The starting design was an antibody Fv modelled against an ImmA/IrrE family metallo-endopeptidase from Ligilactobacillus. Its heavy chain (HC) covered a largely hydrophobic patch, with the light chain (LC) on more polar ground alongside.

Target: MDQKIRDMLNEYDIVLRYSSLLEDEGFYIPEMNIIVINSNLDEIEQLKVVLHELTHAANHREDAQLYEKVETLKRSMECEANKLMVSGMLDEYMSRTDLEPYEVNYANFLAGSKLEPSYDTLVIQLLKQKMMGMSF

Starting Fv: VH: QVQLVQSGAEVKKPGSSVKVSCKSSGGFFSNEAISWVRQAPGQGLDWMGGIIPIYDITAYAQKFQGRVTISADIFSNTAYMELNSLTSEDTAVYFCARLLFSGDYSKMDVWGQGTTVTVSS VL: QSALTQPPAVSGTPGQRVTISCSGSDSNSIGNKVNWYQQFPGTAPKLLIYSNNNRPSVVPDRFSGSKSGTSASLAISGLQSEDEAEYYCAAALNSGRGGVFGGGTQLTVL

Structure prediction before any mutation:
């Protein structure tokens, strides 16, 4: 994620700077070709703000290619955030119930965790990945 | 009514440096940059770079990268532009301008009076 | 010269409507937000229009701006002799090289 954002900034010669003095989360200045980010934000929030400011840059430039690259990264970041959330919920569930990944019933986990049923594919994938990481 | 007042005209030799000052009567705010723009005789406007004084953040046009240094002193409400390795092609009027910016716009709404720099042997 | 192209000169008579164009090159789009500046001889530029079509309150309403596709326009209706000046468009180019001014257009009022 960070490297793809850095590659995009380099491709478009956009300067990225940080300041702890900002009152807002960040801003973009077209004439300076610069994005400034509030360094008091945590690392994940900083990445979200960088992508938000890149949307402003894409719109300002009327650059459809840049806009699509930014939207793709936003969707990828949201997808990874959901995976991390559900993976952490699974780890807590398995710890609390003393279950191994192959012992988890995904439907029981979804119901107990109050997750939408549409999370079933993700839960199945995560359980498979956790099983693949197991020692013999 | 913010005003930008620049330092006086300068005559310089090739190879030397010039430092132009730009004092803001209203001080600096976090939504302001000071841009530097030059105009050679009979020519158009050429953006050199700028600074956001409150954050001490600079950006430079590629043409001037490495030769120009832009700085500001928030206590004296003054921005500076220093151009090194002068040639006769650097003879121009140098303007500072306040660049106001927000999510919706960016604009140079207040300009200094200009500083004439003449580079001659 | 400049990556923003303006006609070098335009003229009109008092009361006429004149327009000044501003366009990018094949390799540089003009972007989404174009500003216009007016400069009288021996003076600093003055902001006339910002973000394509916004006019500061101190600027007469006979000045207007527009943008369509890759081109921007400044229009002056009810032309007056005091409008004789140099006019510059400005934008941040699609190439990401920062702010740029057009080459300028000298308006002559006949």
């Amino acid at each position: 994620m960070d490297q793809k954002i850095r590659d995009m900034l380099n491709e478009y010669d956009i300067v990225l700077r940080y300041s702890s003095l900002l009152e807002d989360e960040g801003f973009y200045i077209p004439e300076m070709n610069i994005i400034v980010i509030n360094s008091n934000l945590d690392e994940i929030e900083q990445l979200k703000v960088v992508l938000h400011e890149l949307t402003h840059a894409a719109n300002h430039r009327e650059d459809a290619q840049l806009y699509e690259k930014v939207e793709t990264l936003k969707r990828s970041m949201e997808c990874e955030a959901n995976k991390l959330m559900v993976s952490g919920m699974l780890d807590e569930y398995m710890s609390r119930t003393d279950l191994e990944p192959y012992e988890v019933n995904y439907a029981n986990f979804l119901a107990g965790s109050k997750l939408e049923p549409s999370y079933d594919t993700l839960v199945i994938q995560l359980l498979k990945q956790k099983m693949m990481g197991m020692s013999f | 009514q913010v005003q930008l007042v620049q330092s006086g005209a300068e005559v310089k030799k090739p190879g030397s440096s010039v430092k132009v000052s730009c004092k803001s009567s209203g001080g600096f705010f976090s939504n302001e940059a000071i841009s530097w723009v030059r105009q050679a005789p009979g020519q158009g406007l050429d953006w050199m770079g700028g600074i956001i004084p409150i954050y001490d953040i600079t950006a430079y046009a590629q043409k001037f990268q490495g030769r120009v240094t832009i700085s500001a002193d928030i206590f004296s409400n003054t921005a500076y532009m220093e151009l090194n390795s002068l040639t006769s092609e650097d003879t121009a009027v140098y303007f500072c301008a306040r660049l106001l910016f927000s999510g919706d716009y960016s604009k140079m709404d207040v300009w200094g009076q200009g500083t004439t720099v003449t580079v001659s042997s | 010269q400049s990556a923003l192209t303006q006609p070098p000169a335009v003229s009109g008579t008092p009361g006429q409507r004149v327009t000044i164009s501003c366009s990018g090159s094949d390799s540089n789009s003009i972007g989404n937000k174009v500003n216009w500046y007016q400069q009288f001889p021996g003076t600093a530029p003055k902001l006339l229009i910002y973000s394509n079509n916004n006019r500061p309150s101190v600027v007469p309403d006979r000045f207007s701006g527009s943008k369509s596709g890759t081109s921007a326009s400044l229009a002056i209706s009810g032309l007056q002799s005091e409008d004789e000046a140099e006019y510059y468009c400005a934008a941040a180019l699609n190439s990401g090289r920062g702010g740029v001014f057009g080459g300028g257009t000298q308006l002559t009022v006949l």

All structures and binding effects here were computed, not measured. Numbering is sequential along each chain, and residues without an HC or LC label belong to the target.

HC Ile52, Tyr55 and Phe101 gathered around Phe27, HC Ser106 hydrogen-bonded to Glu31, and LC CDR1 lay against His60. Each step was compared with the reference, the best design up to that point.

## Step 1: LC 92 and 96

With LC alanine 92 to tyrosine and LC glycine 96 to glutamate, the variant was a far worse predicted binder than the reference. LC Ala92 had rested against Pro30, and LC Gly96 had grazed Asn33 and Arg61. No reliable bound arrangement emerged. Crowding was plausible, but neither mutation could be blamed individually.

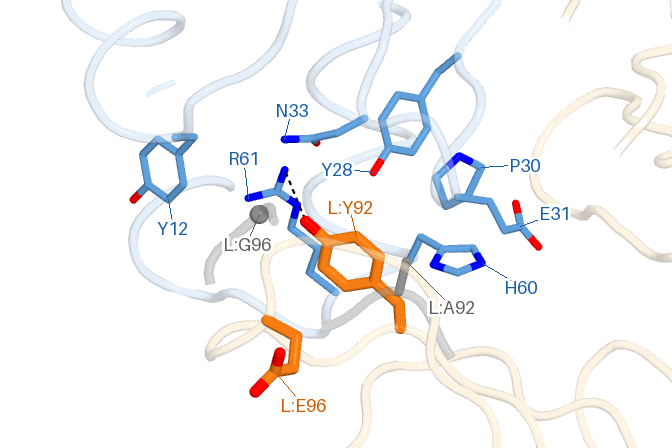
LC Ala92 to Tyr and Gly96 to Glu near Pro30, Asn33 and Arg61, with old side chains gray, new ones orange and target residues blue. Dashes in these pictures mark polar contacts in a single prediction; some don't hold up in repeat predictions, and the text doesn't count them.

## Step 2: HC 107

HC lysine 107 to alanine against the reference: the predicted advantage went to the variant, which was carried forward. Neither side chain touched the target consistently, so contacts did not explain the gain. Dropping a long, charged side chain may have helped CDR3 settle.

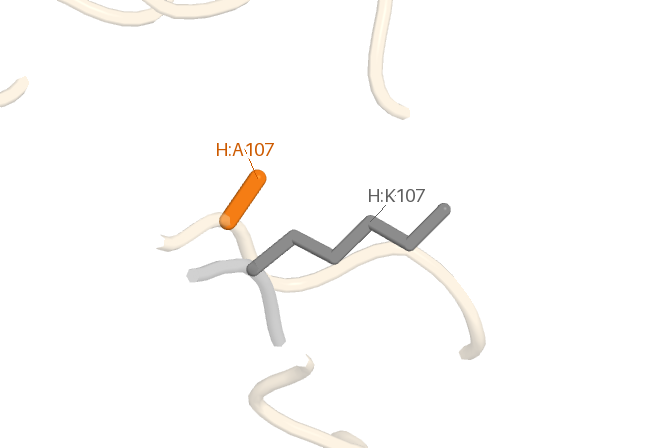
HC Lys107 to Ala, with no target residue close enough to draw.

## Step 3: LC 97

LC arginine 97 to tyrosine was classed as affinity-reducing in the prediction. The arginine in this CDR3 position had brushed Asp13 and Asn33, whereas tyrosine held no lasting contact. A new hydrogen bond from HC Asp104 to His56 did not compensate. Positive charge near Asp13 probably helped.

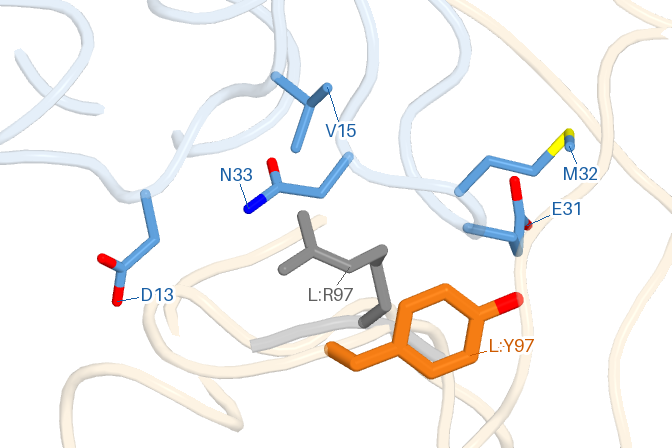
LC Arg97 to Tyr near Asp13 and Asn33.

## Step 4: HC 55 and 103

Carrying HC tyrosine 55 to arginine and HC glycine 103 to arginine, the Fv was expected to bind much more weakly, and it could not be placed with confidence. HC Tyr55 had covered Leu21, Leu22 and Phe27, while HC Gly103 had skimmed Tyr28. Charge on that greasy surface looked unfavorable, though losing the CDR3 glycine could also have mattered.

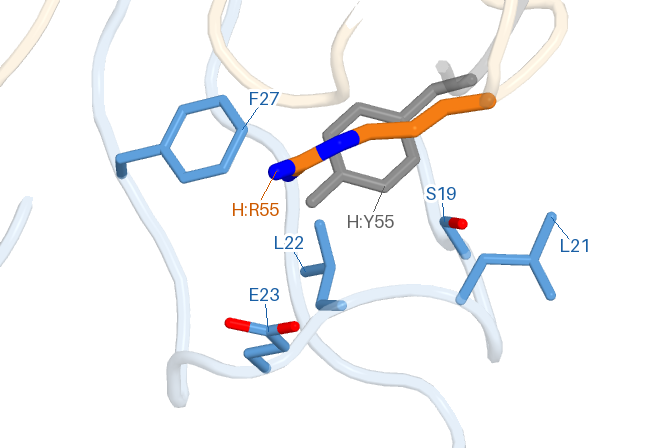
HC Tyr55 to Arg beside Leu21, Leu22 and Phe27.

## Step 5: HC 30 and 106

HC serine 30 to leucine and HC serine 106 to asparagine brought a large impairment in predicted binding, leaving no trustworthy complex. HC Ser30 had made no regular contact, so suspicion fell on HC Ser106, whose hydrogen bond to Glu31 might not have survived a longer side chain.

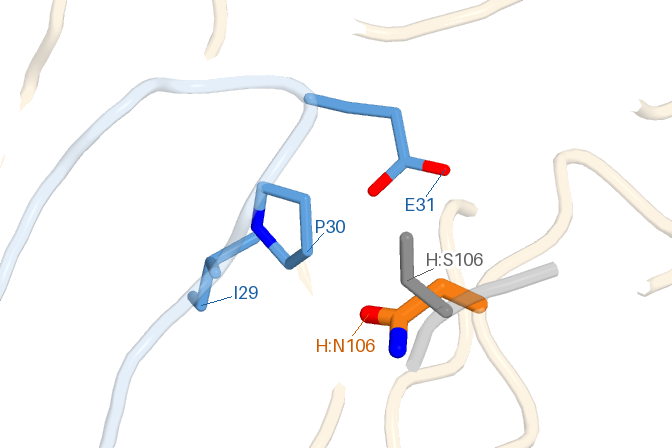
HC Ser106 to Asn beside Pro30 and Glu31.

## Step 6: HC 33 and 50

HC alanine 33 to valine plus HC glycine 50 to phenylalanine likely made the Fv a far looser binder. Both small residues had sat just within reach of Met32, and the variant found no dependable placement. They may have been leaving room that the methionine needed.

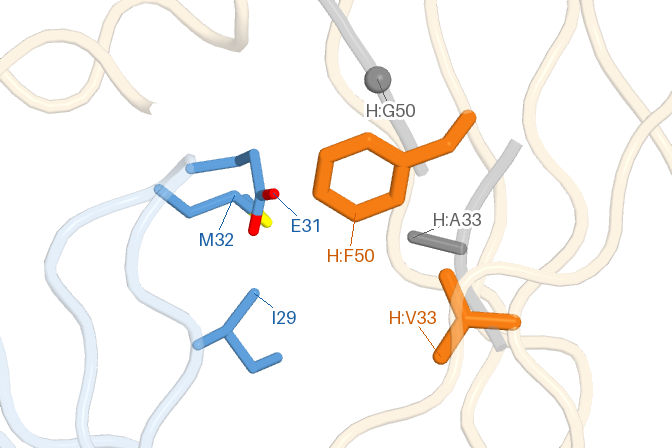
HC Ala33 to Val and Gly50 to Phe around Met32.

## Step 7: HC 52

The HC isoleucine 52 to phenylalanine variant was a worse predicted binder than the reference. The ring kept the CDR2 contacts with Phe27, Ile29 and Met32 and added Ile34. Hydrogen bonds to His60 and Arg61 appeared elsewhere, but LC Ala92 left Pro30. The extra bulk perhaps shifted the Fv, so more contacts did not mean a better fit.

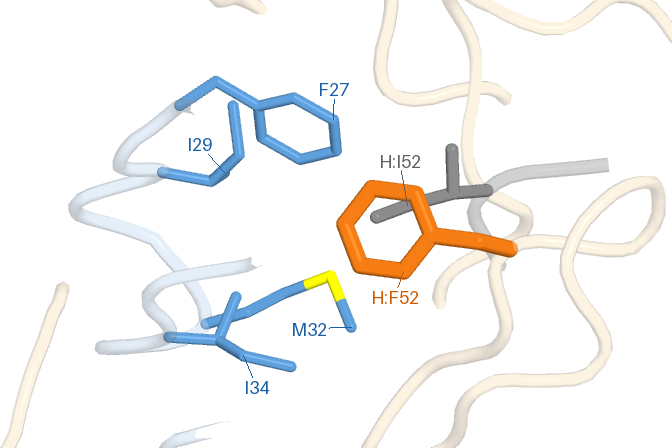
HC Ile52 to Phe among Phe27, Ile29, Met32 and Ile34.

## Step 8: LC 35 and 98

For LC asparagine 35 to tyrosine with LC glycine 98 to glutamate, the computed advantage lay heavily with the reference. Both original residues had lightly touched Glu31, and the new pair gave no credible complex. Repulsion between glutamates or crowding by the ring could have been responsible.

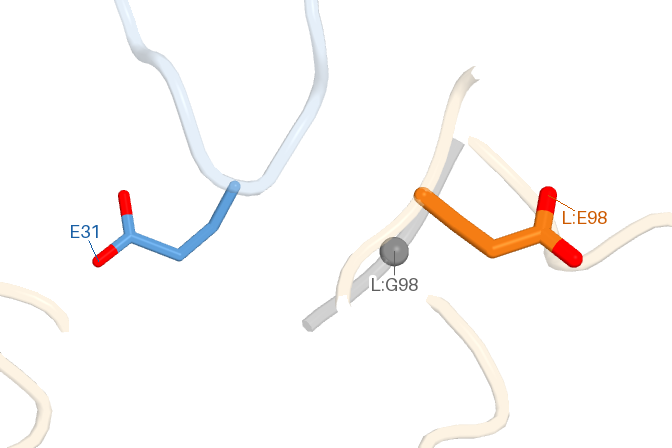
LC Gly98 to Glu beside Glu31.

## Step 9: HC 104 and LC 92

HC aspartate 104 to threonine with LC alanine 92 to tyrosine was predicted to be strongly affinity-reducing, without a reliable binding mode. HC Asp104 had grazed His56 and His60. This second collapse involving LC Tyr92 suggested that the ring fitted poorly beside Pro30, although it was never tested alone.

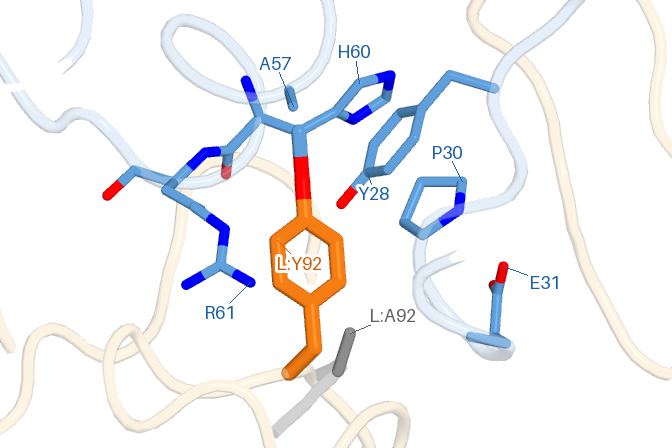
LC Ala92 to Tyr near Tyr28, Pro30 and Arg61.

## Step 10: LC 33 and 99

Carrying LC lysine 33 to tyrosine and LC glycine 99 to leucine, the Fv was predicted to bind more strongly and became the reference. LC Tyr33 lay against His60 as lysine had, possibly offering the imidazole a better partner. Where glycine had only skimmed Glu31, LC Leu99 pressed against it and made a backbone-to-backbone hydrogen bond. HC Ile57 also gained Ile34. The credit could not be divided.

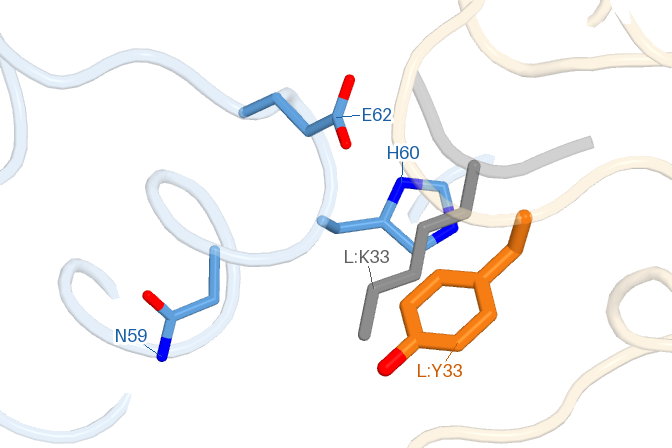
LC Lys33 to Tyr beside Asn59, His60 and Glu62.

## Step 11: HC 99 and LC 92

HC leucine 99 to isoleucine and LC alanine 92 to leucine together enhanced computed binding, and both were kept. HC Ile99 retained Glu31 and traded Met32 for Ile29. LC Leu92 reached beyond Pro30 to His60 and Arg61, apparently filling space without tyrosine's rigid bulk.

HC CDR3 also closed in: HC Ser106 met Pro30, HC Met108 met Glu31, and the HC Ala107 backbone hydrogen-bonded to that glutamate. In exchange, HC Ile57 lost Ile34, and LC Asn32 lost its bond to Asn59 and its packing against His60.

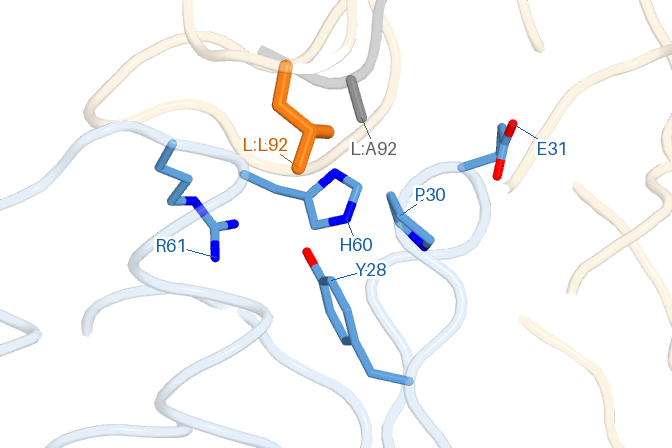
LC Ala92 to Leu among Pro30, His60 and Arg61.

## Step 12: HC 57

HC isoleucine 57 to lysine likely left binding about the same, and the reference stayed. Lysine kept the contact with Arg17, gave up Val36 and hydrogen-bonded to the Tyr18 backbone, while HC Ile52 picked up Ile34. The gains seemed to offset the lost hydrophobic contact.

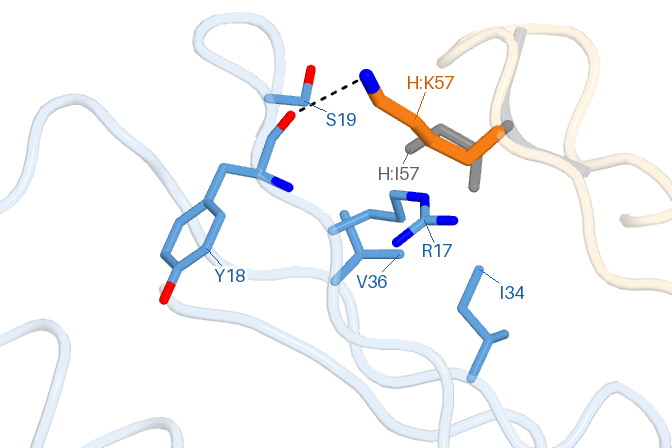
HC Ile57 to Lys near Arg17, Tyr18 and Val36.

## Step 13: LC 93 and 99

With LC leucine 93 to tyrosine and LC leucine 99 to asparagine, the variant was a worse predicted binder. LC Tyr93 only grazed Arg61, like its predecessor, and LC Asn99 still lay against Glu31. Other LC contacts were even gained, so the contacts did not account for the decline.

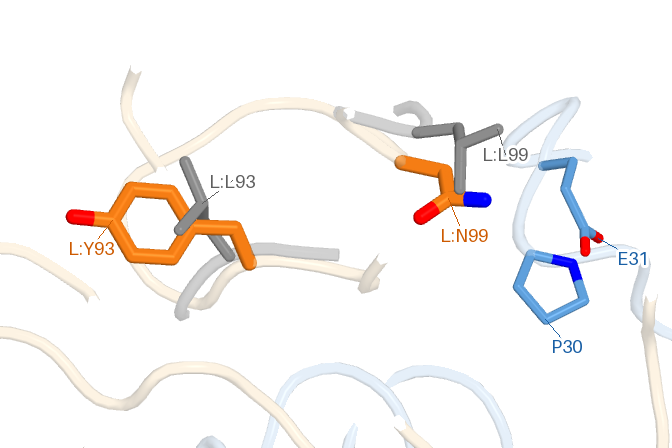
LC Leu93 to Tyr and Leu99 to Asn, with Pro30 and Glu31.

## Step 14: HC 58 and LC 31

HC threonine 58 to alanine with LC glycine 31 to aspartate gave the reference a large predicted advantage. HC Ala58 lost a faint contact with Ile34, while LC Asp31 pressed against His60 and Arg61, which glycine had only brushed. HC Trp47 and Met108 lost Glu31, and LC Leu92 moved from Pro30 to Asn33, suggesting that the central grip had slipped.

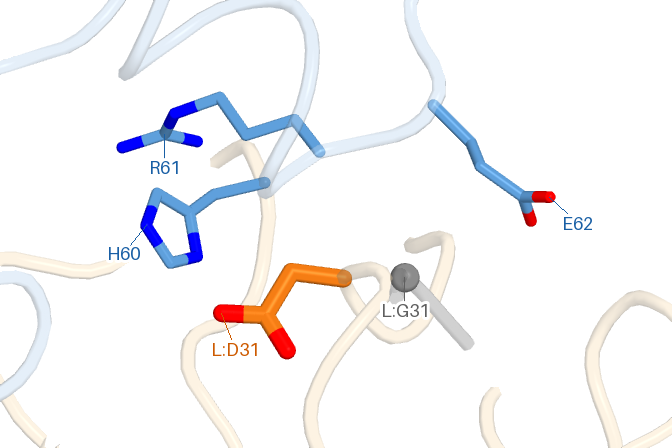
LC Gly31 to Asp beside His60, Arg61 and Glu62.

## The resulting design

The best design came from step 11, combining HC Ile99 and Ala107 with LC Tyr33, Leu92 and Leu99. It was predicted to bind far better than the start, with moderate confidence in the interface.

Final Fv: VH: QVQLVQSGAEVKKPGSSVKVSCKSSGGFFSNEAISWVRQAPGQGLDWMGGIIPIYDITAYAQKFQGRVTISADIFSNTAYMELNSLTSEDTAVYFCARILFSGDYSAMDVWGQGTTVTVSS VL: QSALTQPPAVSGTPGQRVTISCSGSDSNSIGNYVNWYQQFPGTAPKLLIYSNNNRPSVVPDRFSGSKSGTSASLAISGLQSEDEAEYYCAALLNSGRGLVFGGGTQLTVL

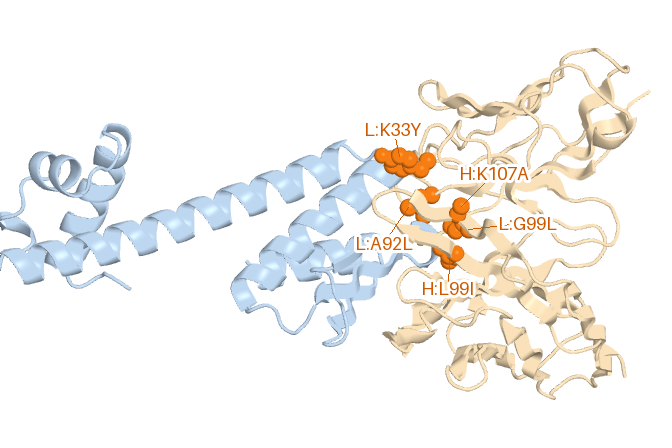
The final complex, with the target pale blue, the Fv pale orange and mutated side chains as orange spheres.

The predictions favored hydrophobic cover for Leu21, Leu22, Phe27, Ile29 and Met32, supplied by HC Trp47, Tyr55, Phe101 and Ile52, the last preferred over phenylalanine. Pro30 and Glu31 were best enclosed by aliphatic residues at HC 99, LC 92 and LC 99, with hydrogen bonds from HC Ser106 and the backbone of a small HC 107. The best model also placed LC Tyr33 against His60, LC Arg97 near Asp13 and LC Lys67 in a salt bridge with Glu62, while HC 57 tolerated isoleucine or lysine.

On the evidence of paired mutations only, the predictions argued against tyrosine at LC 92, bulk at HC 33 and 50, charge at HC 55, a longer side chain at HC 106, and acidic replacements for LC glycines 31, 96 and 98.